The starting design is a 124-residue nanobody (VHH) set against a putative thioesterase domain-containing protein from an unclassified Lysobacter. All structures and effects described here come from computation, and none has been measured.

Target sequence: MTVEIHPKLLAEFNAMLPLQHMQARVLDYDGRRMRIAAPLAPNLNDKGTAFGGSMASLMTIGGWLLVSQNLMDDTCHPDVFVTESSSHFSRIVTTDMIATVWLAANSFESLALQMHRRGKVRVRTEAKIEGADGITGAVMSAVYAAIIK

Starting nanobody: QVQLVESGGGLVQTGDSLRLSCAASGRTFSNFLMGWFRQAPGKERELVAAIIWSDGSTYYADFAKGRFTISRDNAKNMLYLRMSSLKPEDTAVYYCAADDIVSNVSLDDDYDYWGQGTQVTVSS

In silico complex, binder last:
Amino acid sequence: MTVEIHPKLLAEFNAMLPLQHMQARVLDYDGRRMRIAAPLAPNLNDKGTAFGGSMASLMTIGGWLLVSQNLMDDTCHPDVFVTESSSHFSRIVTTDMIATVWLAANSFESLALQMHRRGKVRVRTEAKIEGADGITGAVMSAVYAAIIK
Amino acid sequence: QVQLVESGGGLVQTGDSLRLSCAASGRTFSNFLMGWFRQAPGKERELVAAIIWSDGSTYYADFAKGRFTISRDNAKNMLYLRMSSLKPEDTAVYYCAADDIVSNVSLDDDYDYWGQGTQVTVSS
Repeated sequence: MTVEIHPKLLAEFNAMLPLQHMQARVLDYDGRRMRIAAPLAPNLNDKGTAFGGSMASLMTIGGWLLVSQNLMDDTCHPDVFVTESSSHFSRIVTTDMIATVWLAANSFESLALQMHRRGKVRVRTEAKIEGADGITGAVMSAVYAAIIK
Repeated sequence: QVQLVESGGGLVQTGDSLRLSCAASGRTFSNFLMGWFRQAPGKERELVAAIIWSDGSTYYADFAKGRFTISRDNAKNMLYLRMSSLKPEDTAVYYCAADDIVSNVSLDDDYDYWGQGTQVTVSS
């Protein structure tokens, strides 16, 4: 099941030069889990395996896209900032990568209500990186601030 | 230490205009979201308007659109709310509030700092 990403957000994602250099792309969104992919080759560390900074960046931007997608509508395009993240790297990744990101708690319906009532809301997400074998190589917990505009 | 001090409240008549001021001190506010909230007796505190300090972008609650204007003066560290076409239902205590946008010390949705409030009473 696939939910369409708002075209303006997809354009903003694709215009970010760091993401272009990583060759990051949106895979899909099923209404719960946002998935971002990047190939291994432009994201190598000094050992020829996946660069931890690229993994953290994919998980971070996946959260930005998840939060933006769910809080944006025809009348509102919130500014979304990551304010805190914590990553844990558990396995070396030697393949192309997929970041999967989801909401840790609450619902986007309630978070949108809070944002409109207060002019802002803070949102916690969880994420993981999987290689082509489906094994998790990294995880992240992050907090985003969404400011109504 | 951050301090927010409201002034400019009072008793006015329906249809009048009034400007509220908030003197902000104790730090640089460049990364802040600033807002006016109001609370009528027996009701929850509600957002009136907000402004992103750095770029001046504004947001208004539906009841405030077209009647209220939020603004700030960077040089004086002042936040303003100009209210026009006032109605009895605008009667409330009005609060200045400030929130550090990039702070991650709390997940609650409250603003970090609040003034003491200023009473606005609109008579028929």

Numbering runs sequentially along each chain, not by an antibody scheme, and residues belong to the nanobody unless assigned to the target. CDR3 lies along a basic stretch of the target, where a helix carrying R117 and R118 leads into a strand carrying K120 and R122. CDR1 and CDR2 meet target I147, I148 and K149 at the C-terminus, while framework residues F37 and E44 reach the helix.

Design 1 makes the CDR3 replacements D99Y, N104H and L107I. D99 forms salt bridges with target K120 and R122, N104 has no consistent contact, and L107 rests against target R122. The design is predicted to bind much worse and has no reliable placement on the target. Losing an acid between basic side chains is a plausible cause, though the replacements cannot be separated.

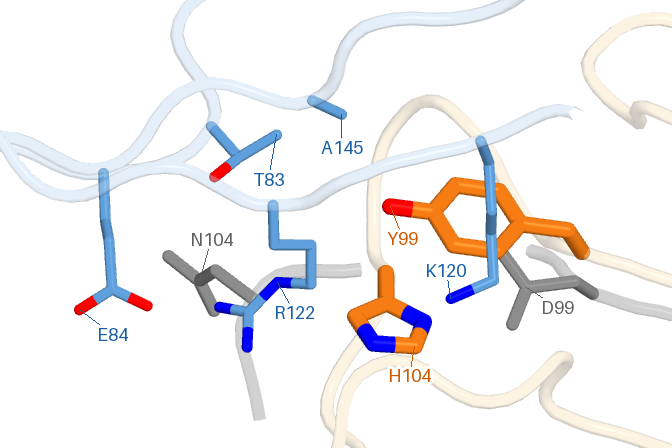
D99Y and N104H near target T83, E84, K120 and R122, with old side chains in gray, new ones in orange and target residues in blue. In every panel, a dashed line is a polar contact in that particular model; a bond that most other predictions lack is treated as absent in the text.

Design 2 combines L33G, S57P and Y111Q. L33 in CDR1 contacts target K120 and I147, and S57 in CDR2 meets target K149. Y111 in CDR3 lies against target R118 and K120 and hydrogen bonds to the backbone of the former. Predicted affinity is far lower, and the complex cannot be modelled with confidence. Glycine and glutamine give up nonpolar surface while proline constrains the loop, and any of these could contribute.

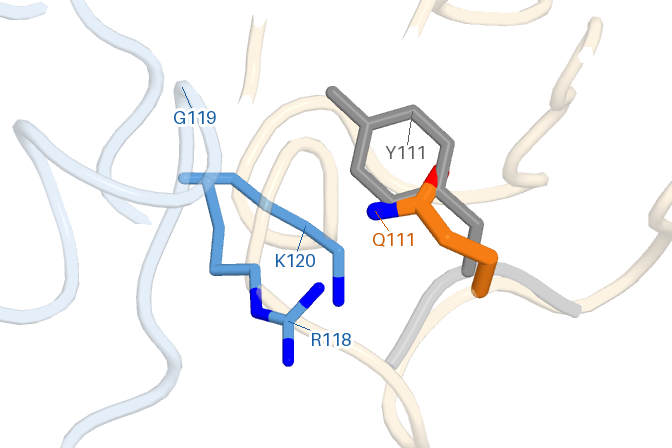
Y111Q, overlaid on the earlier complex, with target R118, G119 and K120.

Design 3 carries T58G and Y59G in CDR2 and S106Q in CDR3. T58 has no persistent contact, Y59 leans on target I148, and S106 grazes target R122. This is a better predicted binder and becomes the best design so far, with all three replacements carried forward. The glycines only brush target I148 and K149, and Q106 stays marginal, but I52 gains contact with target D79 and F81. Trimming CDR2 may let it settle closer, although no single replacement can be credited.

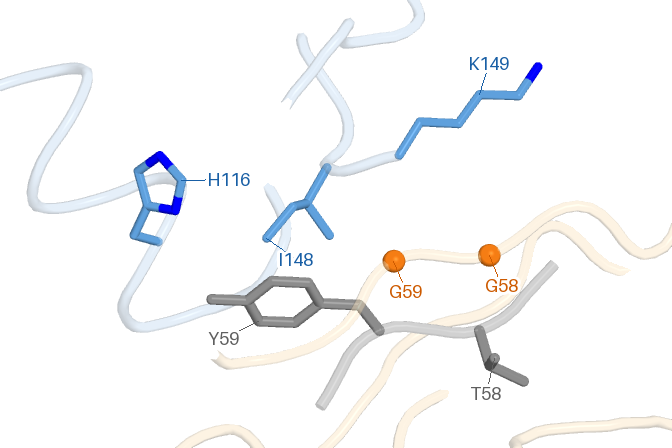
Y59G and T58G with target H116, I148 and K149.

Design 4 introduces S57Y, G59H and I101D. S57 now lightly touches target D79 and K149, G59 is near target I148 and K149, and I101 makes a backbone hydrogen bond to target R122. Together the replacements are expected to hurt severely. No dependable binding mode emerges, perhaps because rings crowd CDR2 or because aspartate is unsuited to a previously nonpolar position.

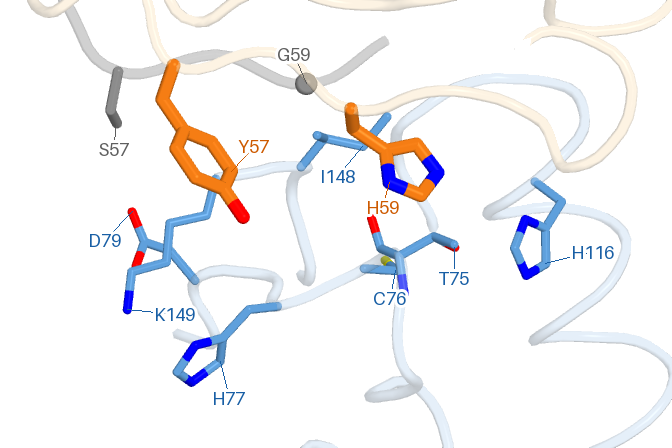
G59H and S57Y with target H77, D79, I148 and K149.

In design 5, S57K and G58K alter residues at the fringe of the target's C-terminus, while Y111V removes the tyrosine that contacts target K120 and the backbone of target R118. The result is a far poorer predicted binder whose position is uncertain. The lysines may be repelled by target K149, and valine probably lacks the reach of tyrosine.

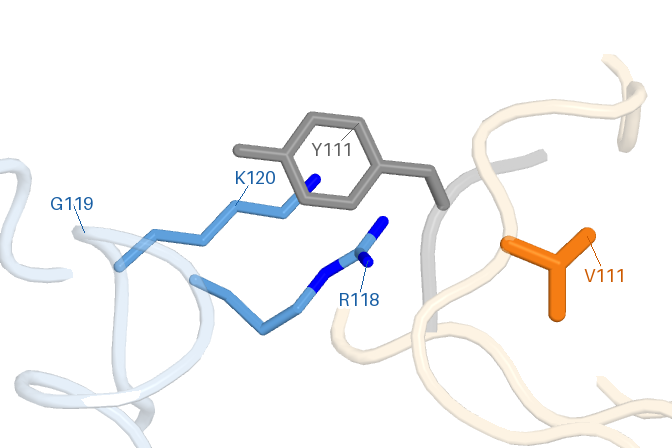
Y111V with target R118, G119 and K120.

Design 6 has the single replacement D108L, at a CDR3 residue only loosely in touch with target K120 and R122. It is predicted to impair binding. L108 actually gains a backbone hydrogen bond to target K120, so the contacts do not explain the result. Negative charge may be useful near this basic patch even without a direct salt bridge.

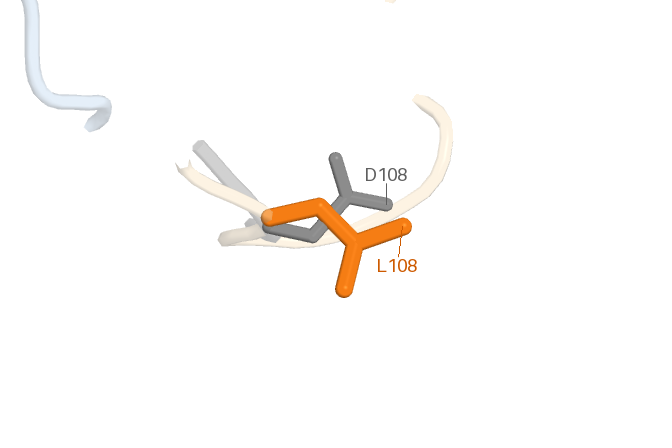
D108L, with no target residue close enough to be drawn.

Design 7 rewrites CDR2 with S57R, G58N and G59Q, where the existing residues skim target D79, I148 and K149. Predicted affinity is lower. R57 forms a salt bridge with target D79, N58 finds no lasting partner, and Q59 lies against target G119 and I148, hydrogen bonding to the glycine backbone. Y111 gains contact with target R118, but L33 leaves target I147, F37 leaves target R118 and I52 leaves target D79. The new polar contacts seem to come at the expense of packing elsewhere.

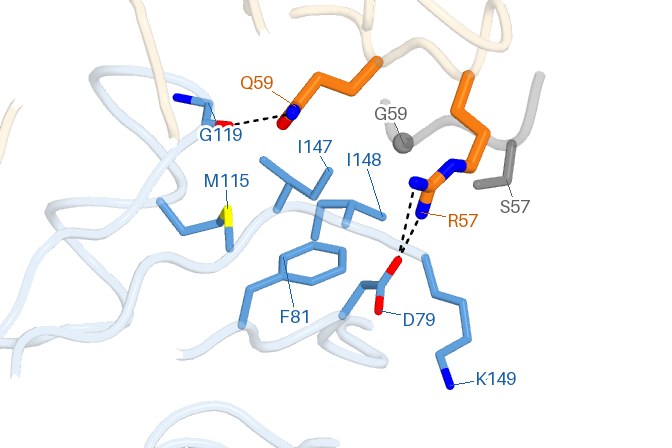
S57R and G59Q with target D79, G119, I147, I148 and K149.

Design 8 joins D99Y, D110E and Y111F. Alongside the contacts of D99 and Y111 with the basic stretch, D110 forms a salt bridge with target R118 and a backbone hydrogen bond to target K120. The combination is predicted to bind far worse, with no trustworthy arrangement of the chains. D110E and Y111F are chemically conservative, which casts suspicion on D99Y, but a longer acid or a missing hydroxyl could also matter.

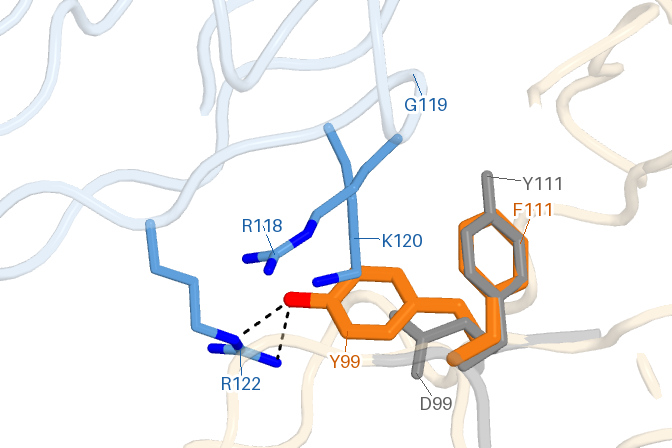
D99Y and Y111F with target R118, K120 and R122.

Design 9 tests I101T, L107H and D110N. The I101 backbone bonds to target R122, L107 lies against target R122 and R124, and D110 pairs with target R118. These replacements are expected to hurt greatly, and the nanobody cannot be placed reliably. Making the aliphatic residues polar while neutralizing the acid may undermine both packing and charge pairing.

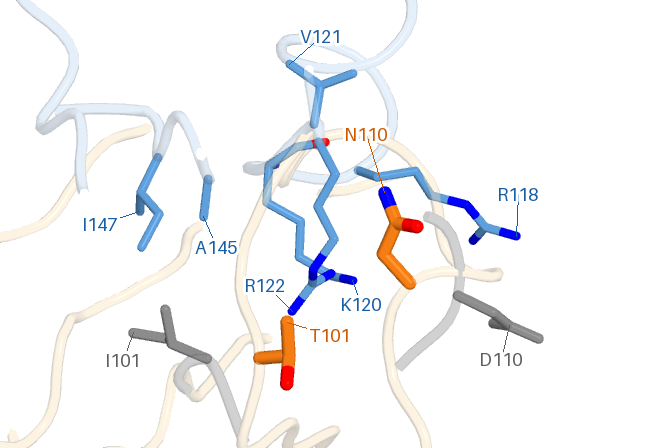
I101T and D110N, superimposed on the earlier complex, with target R118, K120, R122 and I147.

Design 10 makes D99V alone, replacing the salt-bridge partner of target K120 and R122. It is a poorer predicted binder. Valine still touches target K120 but cannot pair with either charge. N104 and L107 also lose their packing against target R122, while Q106 gains a backbone hydrogen bond to it. The carboxylate thus appears to supply something that nonpolar contact cannot.

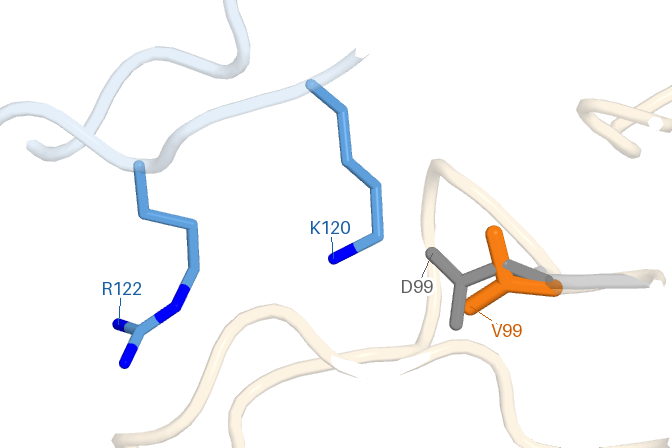
D99V with target K120 and R122.

Design 11 combines S57T, at the edge of the interface, with D99Y and D110I, which replace the acids paired with target R118, K120 and R122. Predicted affinity is much lower, and no convincing complex is obtained. The likeliest reason is that this basic surface loses much of its countercharge at once.

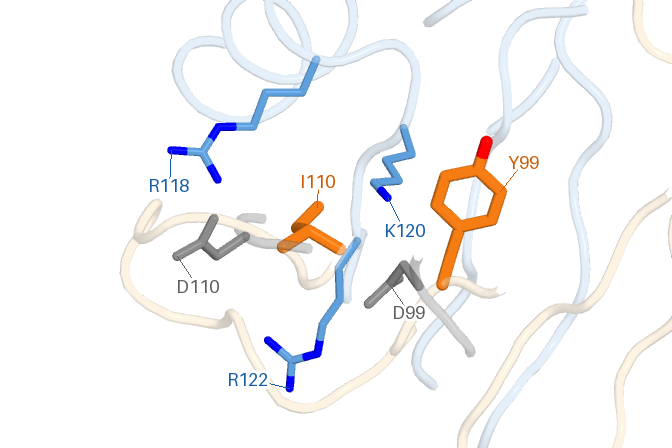
D99Y and D110I with target R118, K120 and R122.

Design 12 changes only the aspartate that pairs with target R118, through D110Y. The replacement is predicted to impair binding. Tyrosine keeps the backbone hydrogen bond to target K120, and it both lies against and hydrogen bonds to target R118. These neutral interactions apparently fall short of the salt bridge they displace.

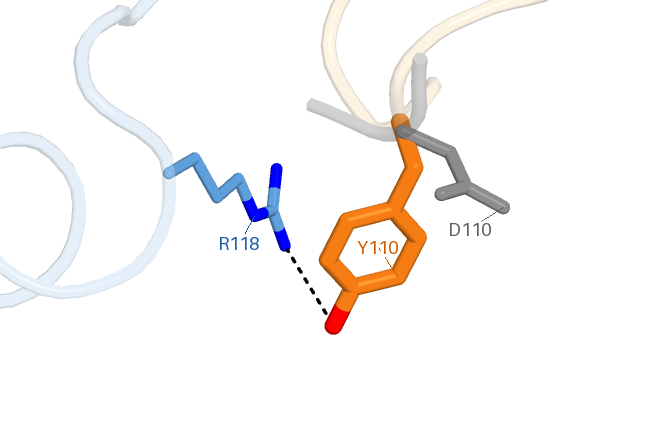
D110Y with target R118.

Design 13 makes L33F in CDR1, where leucine sits against target K120 and I147. It is predicted to improve binding, and it becomes the best design so far, so F33 is carried forward. The ring keeps the same partners and probably fills the space between the lysine's aliphatic stem and the isoleucine more fully. A50 now meets target G119, I101 meets target F81, and G59 forms a backbone-to-backbone hydrogen bond with target I148. I52 and D55 both draw away from target D79, easing a like-charge approach for D55, while N104 loses a backbone hydrogen bond to target R122.

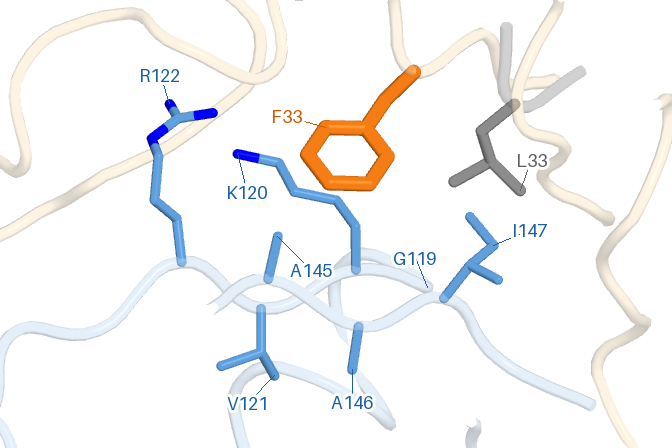
L33F with target K120, A145, A146 and I147.

Design 14 restores the original CDR2 residues with G58T and G59Y and adds V105T in CDR3. G58 is peripheral, G59 bonds to the backbone of target I148, and V105 contacts target R122 and V143. The design is predicted to bind much worse. T58 stays peripheral, Y59 trades the backbone bond for contact with target M115, G119 and I147, and T105 hydrogen bonds to target E84 in place of valine's contacts. F33 gains target A145 and A146, but I101 loses target F81, S103 and D109 lose a hydrogen bond and a salt bridge to target R122, and D55 again nears target D79. Either the bulkier CDR2 or the polar T105 could be shifting CDR3 out of place.

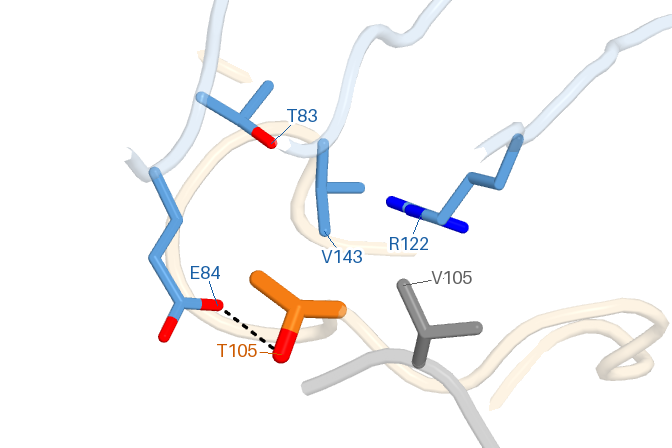
V105T with target T83, E84, R122 and V143, the earlier nanobody being overlaid on the new complex.

Design 15 brings together F33W, D99N and D108S. F33 contacts target K120 and I147, D99 pairs with target K120 and R122, and D108 is now just within reach of target R118. Predicted affinity falls sharply, leaving no well-defined binding mode. Both acids proved sensitive to replacement on their own, so lost charge may be responsible, and whether tryptophan fits remains unresolved.

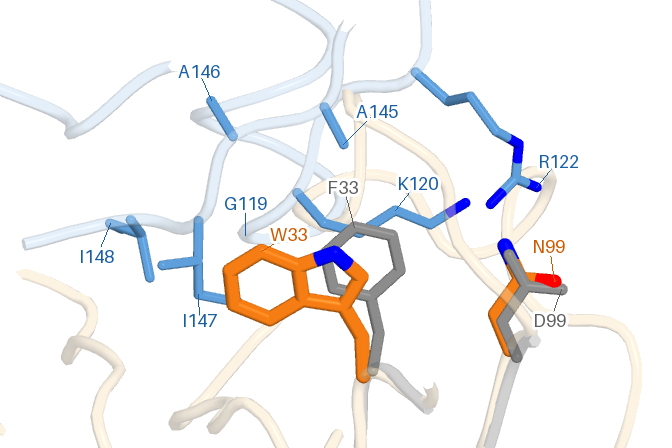
F33W and D99N, overlaid on the earlier complex, with target K120, R122 and I147.

Design 16 makes S103P in CDR3, where serine hydrogen bonds to target R122 through both backbone and side chain. This single replacement is expected to hurt severely, and the complex is no longer predicted with confidence. Proline has neither a hydroxyl nor a backbone NH and restricts the loop's shape, so it probably disrupts the bonding around that arginine.

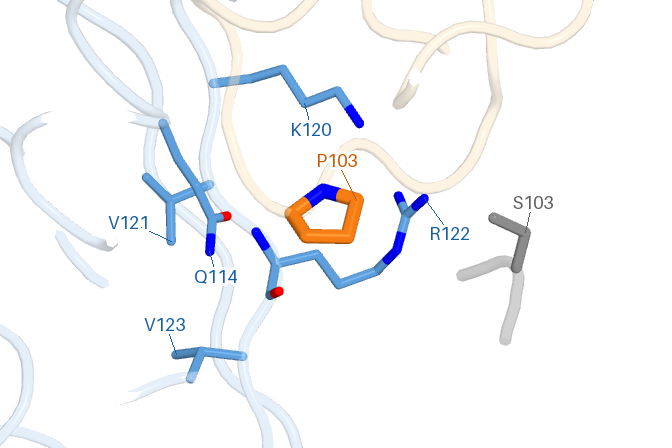
S103P, superimposed on the earlier complex, with target K120, V121, R122 and V123.

Design 17 enlarges the ring that lies against target R118 and K120 through Y111W. It is a much poorer predicted binder. Tryptophan retains the hydrogen bond to the target R118 backbone and the contact with target K120, but no longer stacks against the arginine. F33 gains target A145, L47 gains target I148 and A50 moves from target G119 to I147, while I101 loses target F81 and S103 loses its side-chain bond to target R122. The larger ring seems to reseat the nanobody, although these exchanges only partly explain so large an effect.

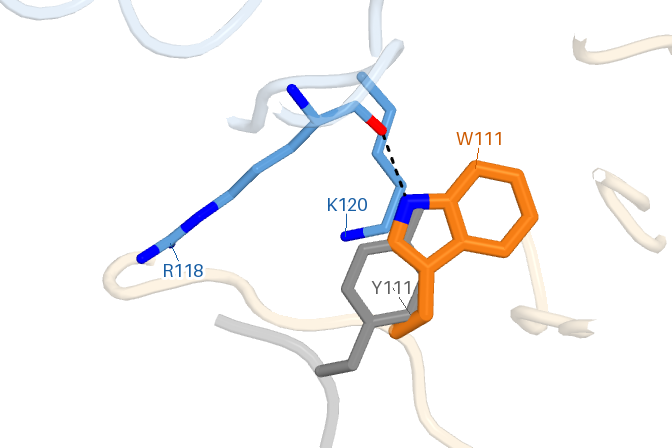
Y111W with target R118 and K120.

The best design overall is design 13, carrying L33F, T58G, Y59G and S106Q. It has a confidently modelled interface and is predicted to bind far better than the starting design.

Final nanobody: QVQLVESGGGLVQTGDSLRLSCAASGRTFSNFFMGWFRQAPGKERELVAAIIWSDGSGGYADFAKGRFTISRDNAKNMLYLRMSSLKPEDTAVYYCAADDIVSNVQLDDDYDYWGQGTQVTVSS

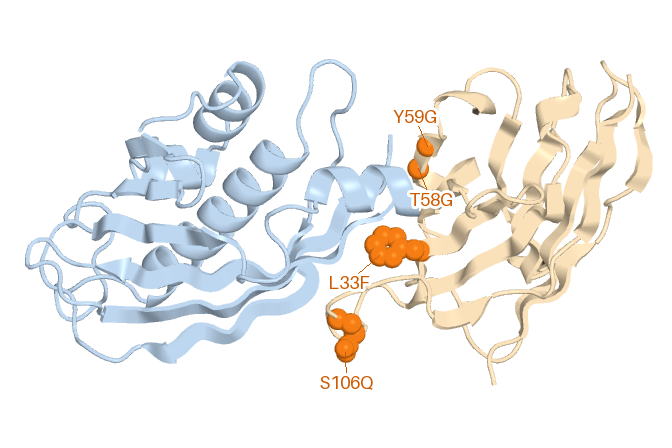
The whole final complex, with the target in pale blue, the nanobody in pale orange and side chains that differ from the start as orange spheres.

Against this target, the predictions favor an acidic CDR3 matched to target R118, K120 and R122. Aspartates at 99, 109 and 110 form the salt bridges, and nonpolar or aromatic substitutes fall short where tested alone, at 99, 110 and even the peripheral 108. The backbone of D100, I101 and S103 also bonds to target R122, with serine preferred to proline at 103. Packing is best served by phenylalanine at 33 against target K120 and I147 and by tyrosine rather than tryptophan at 111, supported by I52 and I101 on target F81 and by F37 and L47 on target R118. Glycines at 58 and 59 appear to suit the target's C-terminus, though that evidence comes only from combined replacements. The predictions argue against removing CDR3 acids, adding bulk at 57 to 59, or accepting new contacts that disturb the network around target R122.